The target was an antibiotic biosynthesis monooxygenase from Pseudomonadota: MRIAQLVIDPAQLAAYHAAVKEEMADSVRLEPGVLSIYSVAEKDHPNRLHFFEIYADDAAYRSHIASAHFQKYVKATQSMIMSRVLIETEPVQLSTQTGR

The starting binder was a nanobody of 126 residues: QVQLVESGGGPVEAGGSLRLSCAASGRTFRISGMAWFRQAPGKEREFLSVLRRDSSRASIADSVKGRFTMSRDPAKITVYLQMNGLKPEDTAVYYCAATRTLFEGLPGEDIFYDDWGQGTQVTVSS

Modelled complex:
Amino acid sequence: MRIAQLVIDPAQLAAYHAAVKEEMADSVRLEPGVLSIYSVAEKDHPNRLHFFEIYADDAAYRSHIASAHFQKYVKATQSMIMSRVLIETEPVQLSTQTGR
Amino acid sequence: QVQLVESGGGPVEAGGSLRLSCAASGRTFRISGMAWFRQAPGKEREFLSVLRRDSSRASIADSVKGRFTMSRDPAKITVYLQMNGLKPEDTAVYYCAATRTLFEGLPGEDIFYDDWGQGTQVTVSS
């Protein structure tokens, strides 16, 4: 599991949202190894985004970052991202409601 | 923009040592970490080591652990790669890279490095 924490240039936030939504949709549609990917923005700082990403294994993660849609997203958004923190994590407990 | 210039490469005998340097200039305040990569002919680029701005301890790839050591100067704008016990398979172009990404874990993925040097050739003769 991985956590990403981004600060986006406020002037480019709408363009960033369009790019990341496309990339996240493509990831779920094209990559069975991307089990879940969520992004949220802080209410008081809407340019501060948090991502929670669940991959089947390390090979699935490596396939994801090598994918054409991820690399397109990186190229498109490189100048919009003011800072990025990438955190490799071990799950303690992952729970979801039955029937979601 | 950050400009990176590597130096210190060249020919060396097997078992020998080299010290590579990388000087950073430009908007260096944006750098969260600096790293060394290498690329042998016909091979993919390989992560070697990274030193975070906020850390005194470098992360070293297993393939070179015990032989390669990364350090920086007190000004934190120049990093070094000390390479000992060099082998013919260490022959490659060595690259310095800088990132604004802060990694809490394994930072080996080259796509997250924003600025790259032109590289310096290391050739290890048998």
């Amino acid at each position: 599991m991985r956590i990403a924490q981004l600060v986006i240039d406020p002037a480019q936030l709408a363009a960033y949202h369009a790019a990341v939504k496309e990339e996240m949709a493509d990831s779920v549609r094209l990559e069975p190894g991307v089990l879940s990917i969520y992004s949220v923005a802080e209410k008081d700082h809407p340019n501060r985004l948090h991502f929670f990403e669940i991959y089947a294994d390390d090979a699935a993660y490596r396939s994801h970052i090598a994918s054409a849609h991820f690399q397109k997203y990186v190229k498109a958004t490189q100048s919009m991202i003011m800072s990025r923190v990438l955190i490799e994590t071990e799950p303690v407990q992952l729970s979801t409601q039955t029937g979601r | 923009q950050v400009q990176l210039v590597e130096s210190g490469g060249g020919p060396v005998e097997a078992g020998g040592s080299l010290r590579l340097s990388c000087a950073a200039s430009g908007r260096t305040f944006r750098i969260s970490g600096m790293a060394w990569f290498r690329q042998a002919p016909g091979k993919e680029r390989e992560f070697l080591s990274v030193l975070r701005r906020d850390s005194s301890r470098a992360s070293i790839a297993d393939s070179v652990k015990g032989r390669f050591t990364m350090s920086r100067d007190p000004a934190k704008i120049t990093v070094y790669l000390q390479m000992n016990g060099l082998k013919p398979e260490d022959t490659a172009v060595y690259y310095c890279a800088a990132t604004r990404t802060l990694f809490e874990g394994l930072p080996g993925e080259d796509i997250f490095y924003d600025d790259w040097g032109q590289g310096t050739q290391v050739t290890v003769s048998s």

The site comprised a target strand, including R84 through E88, and a neighbouring helical surface bearing I65, F70, Q71, V74 and Q78. The nanobody met both with CDR3, pairing the backbone of its L102 and E104 with the strand and laying its I111 and F112 against the helical surface. Residues are numbered sequentially along each chain, not by an antibody scheme. All structures and changes in binding were computed, and none was measured.

The first candidate carried F112->Y, adding a hydroxyl to a binder ring that rested against target F70, R84 and L86. It was predicted to bind more weakly than the starting design, which remained the running best. The tyrosine could not be placed reliably, but a polar tip may have suited this largely nonpolar patch poorly.

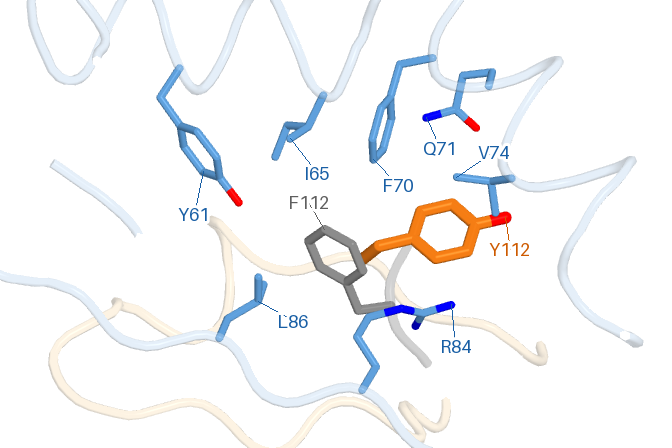
F112->Y near target F70, R84 and L86, with the old side chain gray, the new one orange and target residues blue. Dashes in these pictures mark polar contacts in a single prediction; the description keeps to bonds found in a majority of the models.

The edit E109->N shortened and neutralized a binder side chain that lay against target I65. Predicted binding was essentially unchanged, and the edit was not kept. Asparagine still reached I65, suggesting that this contact needed no charge.

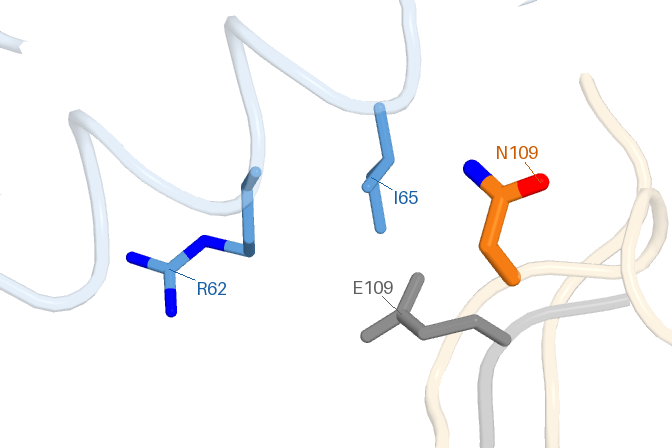
E109->N beside target R62 and I65.

With F112->I, a branched aliphatic group replaced the ring touching target F70, R84 and L86. The predicted effect was negative. No dependable pose emerged, although the result suggested that hydrophobicity alone was insufficient here.

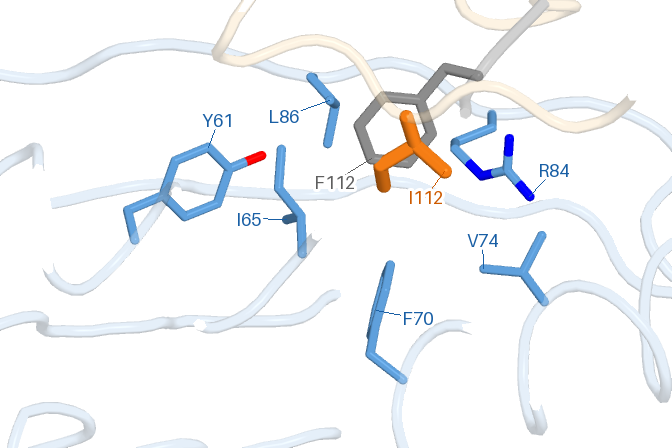
F112->I among target F70, V74, R84 and L86.

Binder G105 only grazed target E88, and G105->T gave it a small, branched side chain. This edit was expected to hurt. Its geometry was uncertain, but glycine permits backbone angles that threonine resists, and the loop may have needed them.

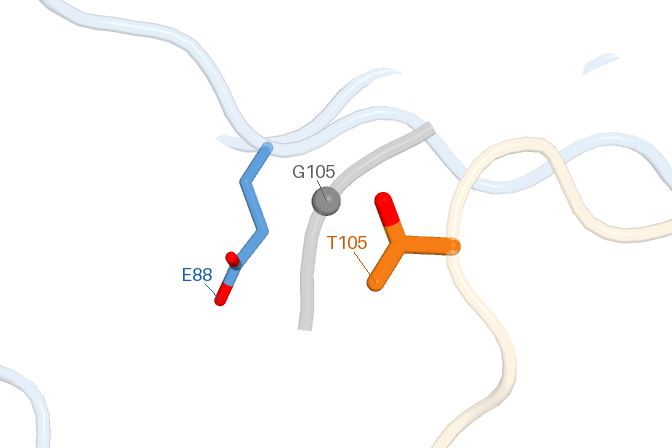
G105->T next to target E88.

Another candidate, F112->M, offered a flexible nonpolar chain in place of the ring against target F70, R84 and L86. It was predicted to bind worse. Methionine's contacts were unresolved; like isoleucine, it may have lacked the broad, flat face that suited this surface.

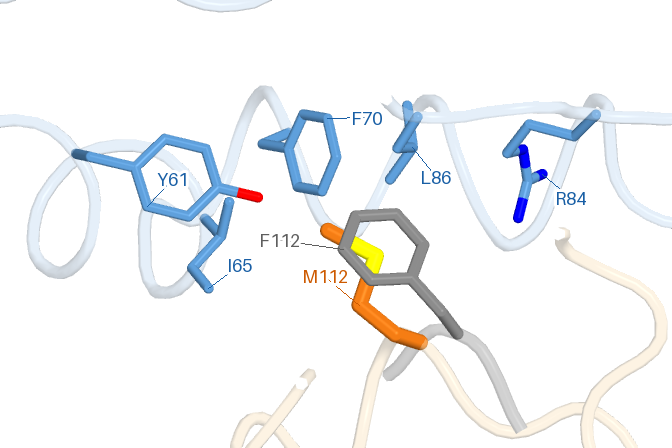
F112->M near target Y61, F70, R84 and L86.

The edits R30->H and G105->M came together. Binder R30, in CDR1, had no lasting contact with the target, while G105 brushed target E88. Predicted binding was reduced. The complex could not be modelled with confidence, and neither edit could be blamed alone, though the result fitted a preference for glycine at 105.

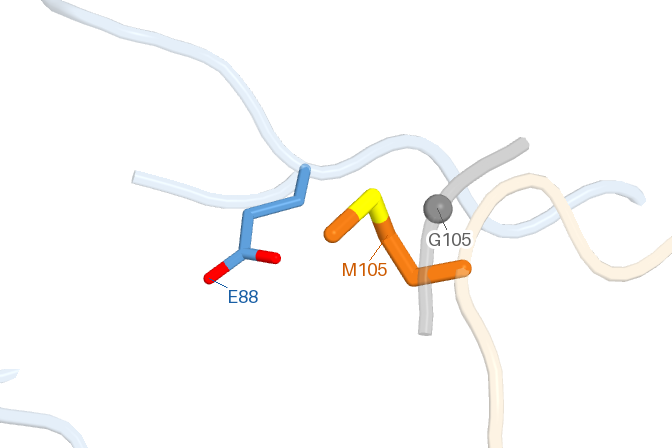
G105->M beside target E88.

In G105->K, the glycine at the fringe of target E88 became a positively charged residue. The candidate was predicted to bind more weakly. A salt bridge might have seemed plausible, but no reliable structure supported one. A lack of room or of backbone freedom could explain all three replacements at this position.

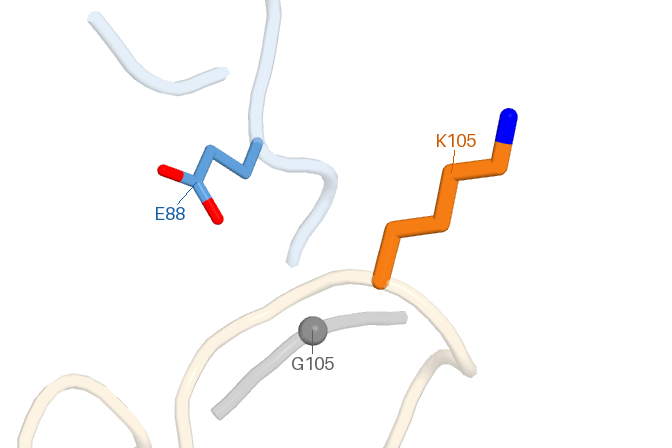
G105->K with target E88.

The edit D114->Q removed the charge from a binder residue in glancing contact with target Q78 and lengthened it. The predicted effect was negative, leaving the starting design as the running best. The new arrangement was uncertain, and so faint an original contact did not explain the loss.

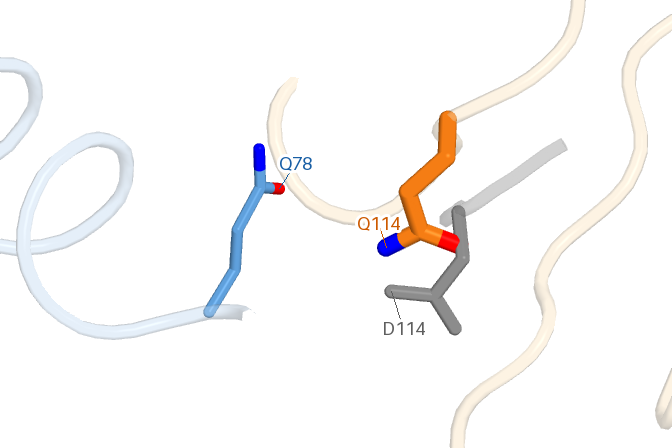
D114->Q near target Q78.

Binder E104 formed backbone hydrogen bonds with target L86 and E88 and leaned on I87; E104->G removed its side chain. Predicted binding was about the same, and glutamate was retained. Glycine kept the bond to L86 but lost the other contacts, which suggested that the glutamate side chain brought little net benefit.

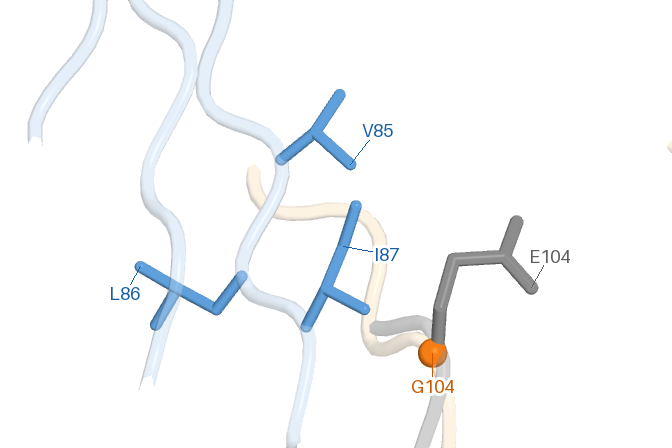
E104->G along target V85, L86 and I87.

With R100->K, one basic residue replaced another where the binder donated hydrogen bonds to the backbone of target Q78 and I81. This candidate was predicted to bind more tightly and became the running best. Lysine preserved those bonds and also settled against I81. Its slimmer end may have fitted among the carbonyls more easily than arginine's broad guanidinium group.

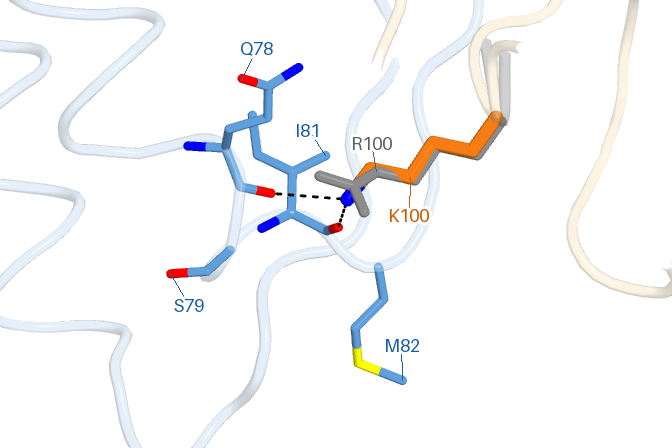
R100->K beside target Q78, S79, I81 and M82.

On that background, F112->K was combined with Y113->W. The phenylalanine had contacted target F70, R84 and L86, whereas the tyrosine scarcely reached target Q78. Predicted binding was greatly reduced, and both edits were dropped. No trustworthy pose resulted. A positive charge on a nonpolar patch beside R84 was a likely cost, although the larger tryptophan could have contributed.

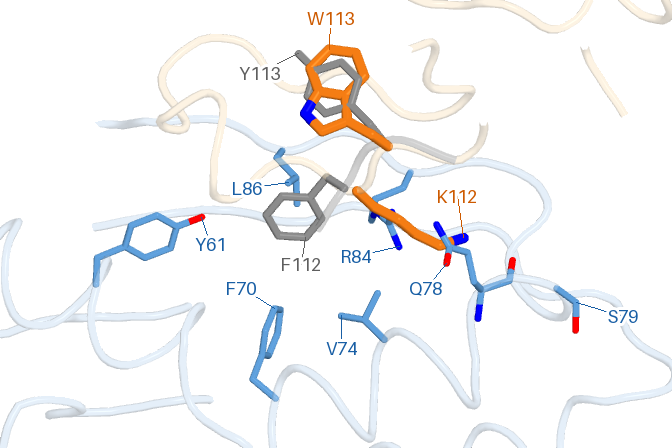
F112->K and Y113->W laid onto the earlier design's pose, near target F70, Q78, R84 and L86.

The edit E104->S put a small polar residue where glutamate touched target I87 and paired with L86 and E88. The predicted effect was neutral, and the running best stood. Serine kept the L86 bond and I87 contact and hydrogen bonded to the E88 backbone, while binder F112 lost contact with target R84. Strand pairing again appeared to tolerate a different side chain.

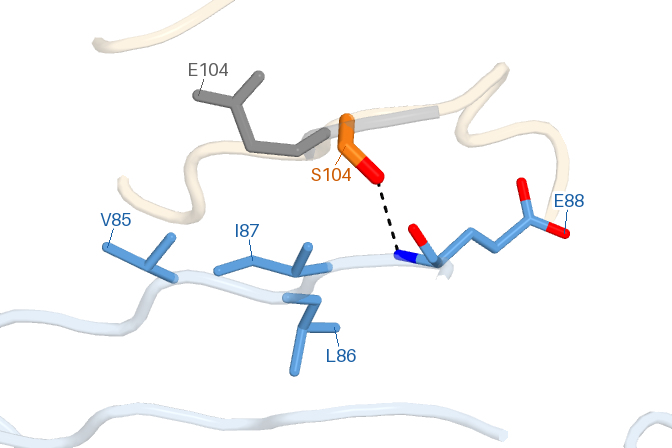
E104->S along target V85 through E88.

A further candidate joined T101->E with L106->H. Binder T101 had hydrogen bonded to target R84 and nestled against R84 and L86, and binder L106 had touched target R2 and E88. The pair was predicted to bind far worse, with no well-defined pose. Glutamate may have been too long or too charged for threonine's niche despite the nearby arginine, but its effect could not be separated from histidine's.

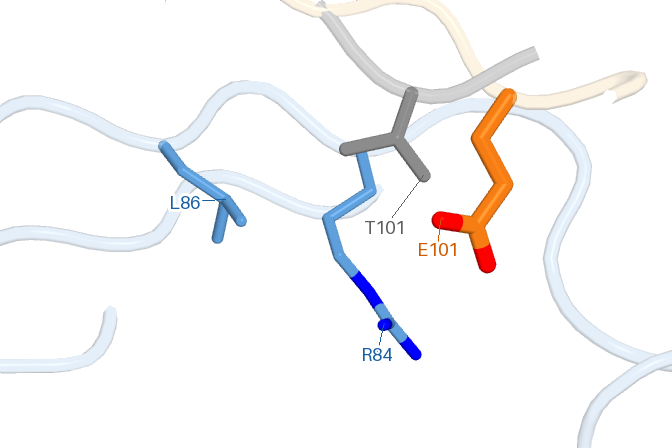
T101->E near target R84 and L86.

With F103->W, the binder ring lying on target L86 grew larger. The edit was expected to hurt. Tryptophan still met L86, but binder E104 lost its packing against target I87, as did binder L106 against target E88. The extra bulk had probably shifted the adjoining loop.

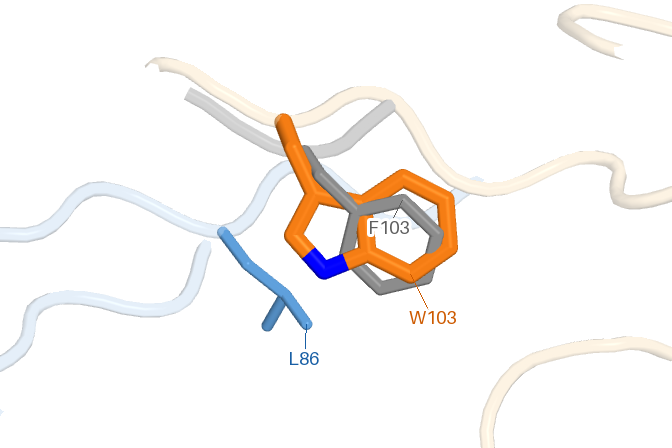
F103->W beside target L86.

In F103->E, the same ring on target L86 gave way to a carboxylate. Predicted binding was reduced. The new contacts could not be established, but a charged group would be a poor cover for leucine, and phenylalanine seemed to offer both suitable size and chemistry.

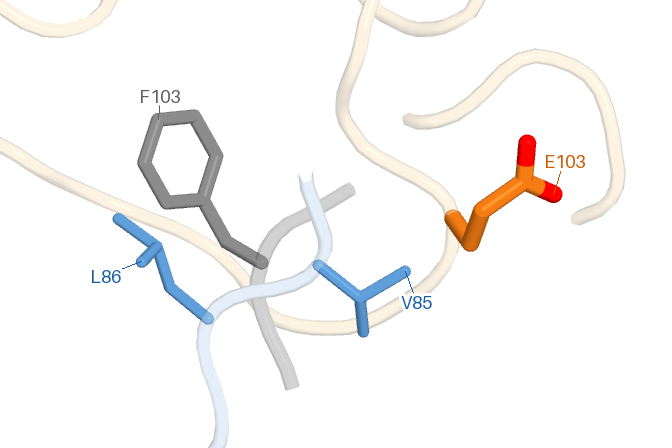
F103->E laid onto the earlier design's pose, with target V85 and L86.

The single edit F112->R replaced the ring against target F70, R84 and L86 with a long, basic side chain. The predicted effect was strongly negative. Although the structure was unresolved, the result supported the inference that positive charge was ill suited to a hydrophobic patch bordered by R84.

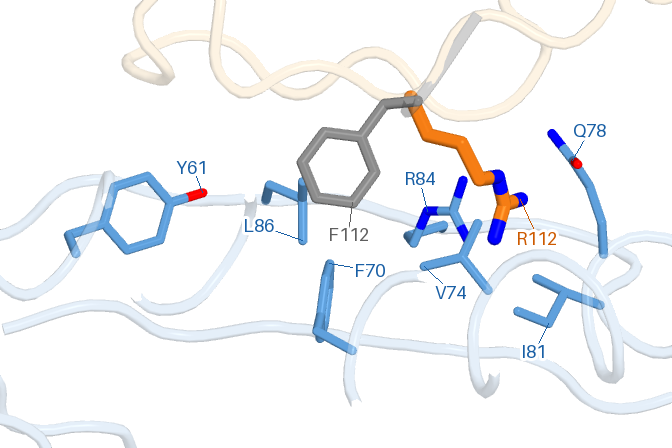
F112->R laid onto the earlier design's pose, among target F70, V74, R84 and L86.

In the running best, binder D114 now hydrogen bonded to target Q78, and D114->N exchanged its carboxylate for an amide of similar size. The candidate was predicted to bind much more weakly and could not be positioned reliably. Since asparagine can also form hydrogen bonds, and glutamine had been unfavorable too, the negative charge probably mattered.

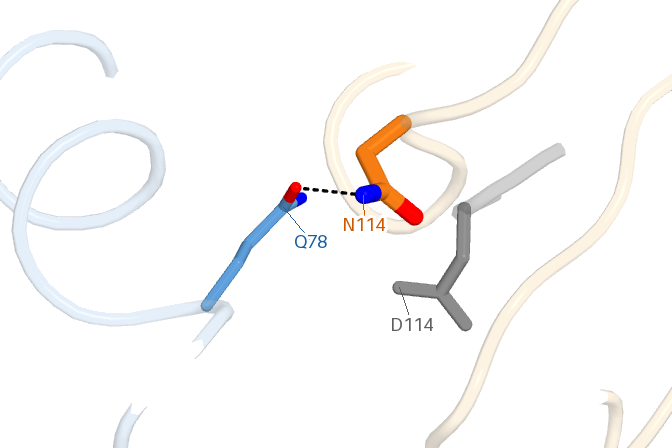
D114->N next to target Q78.

The edits E104->K and E109->D reversed one charge and shortened another acidic side chain. Binder E104 had paired with target L86 and E88 and touched I87, while binder E109 lay on target I65. Predicted binding was improved, and both edits joined K100 in the running best. Lysine kept the backbone bonds and spread across V85 as well as I87; aspartate stayed on I65. Broader packing or relief of repulsion near E88 may have helped, but neither edit was tested alone.

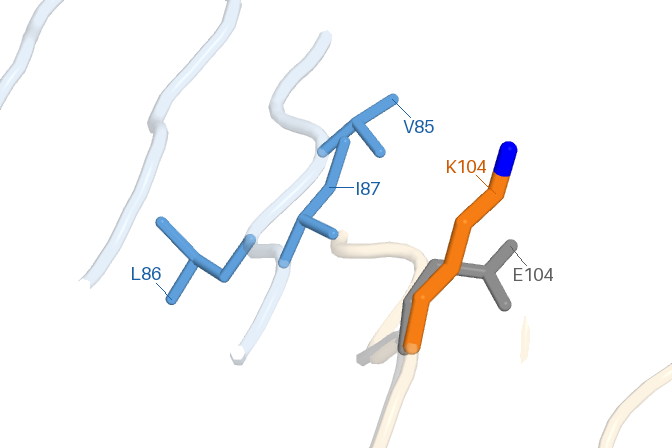
E104->K along target V85, L86 and I87.

With L106->A, a binder leucine resting against target E88 was trimmed to a methyl side chain. The candidate was predicted to bind better and became the running best. Alanine's backbone hydrogen bonded to E88. Elsewhere, binder D109 gained a salt bridge with target R62, and binder D114 gained one with target R84 plus a backbone hydrogen bond to Q78, while binder I111 lost contact with target Q71. Removing bulk may have let the whole loop reseat.

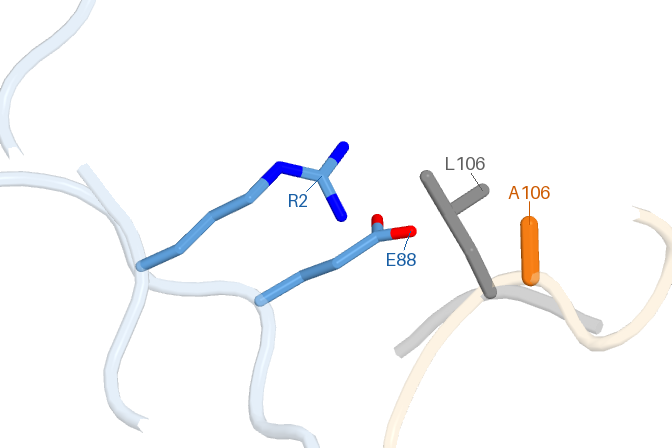
L106->A near target R2 and E88.

The best design overall carried R100->K, E104->K, L106->A and E109->D, had a confidently modelled interface, and was predicted to bind far more tightly than the start: QVQLVESGGGPVEAGGSLRLSCAASGRTFRISGMAWFRQAPGKEREFLSVLRRDSSRASIADSVKGRFTMSRDPAKITVYLQMNGLKPEDTAVYYCAATKTLFKGAPGDDIFYDDWGQGTQVTVSS

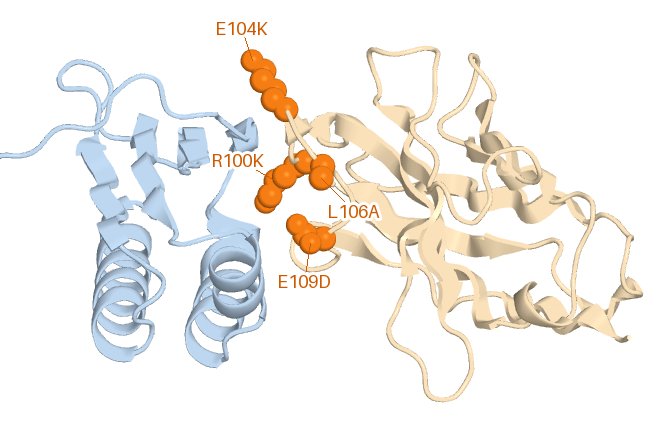
The whole final complex, with the target pale blue, the binder pale orange and the side chains that differ from the start as orange spheres.

The predictions favored a CDR3 that paired with the target strand through the backbone of binder positions 102 and 104, with phenylalanine at 103 against target L86 and at 112 against target F70 and L86. Around this core they favored lysine at 100 for the backbone of target Q78 and I81, a small residue at 106, and aspartate at 114 within reach of target R84. Binder K104 and D109 were favored as a pair, though both positions tolerated neutral residues. Binder T101 held target R84 and L86, and binder I111 covered target F70 and V74, but neither was varied alone.

The changes to avoid, by these predictions, were polar, aliphatic and especially basic replacements at binder position 112, a larger ring or an acid at 103, a side chain at 105, and loss of the negative charge at 114.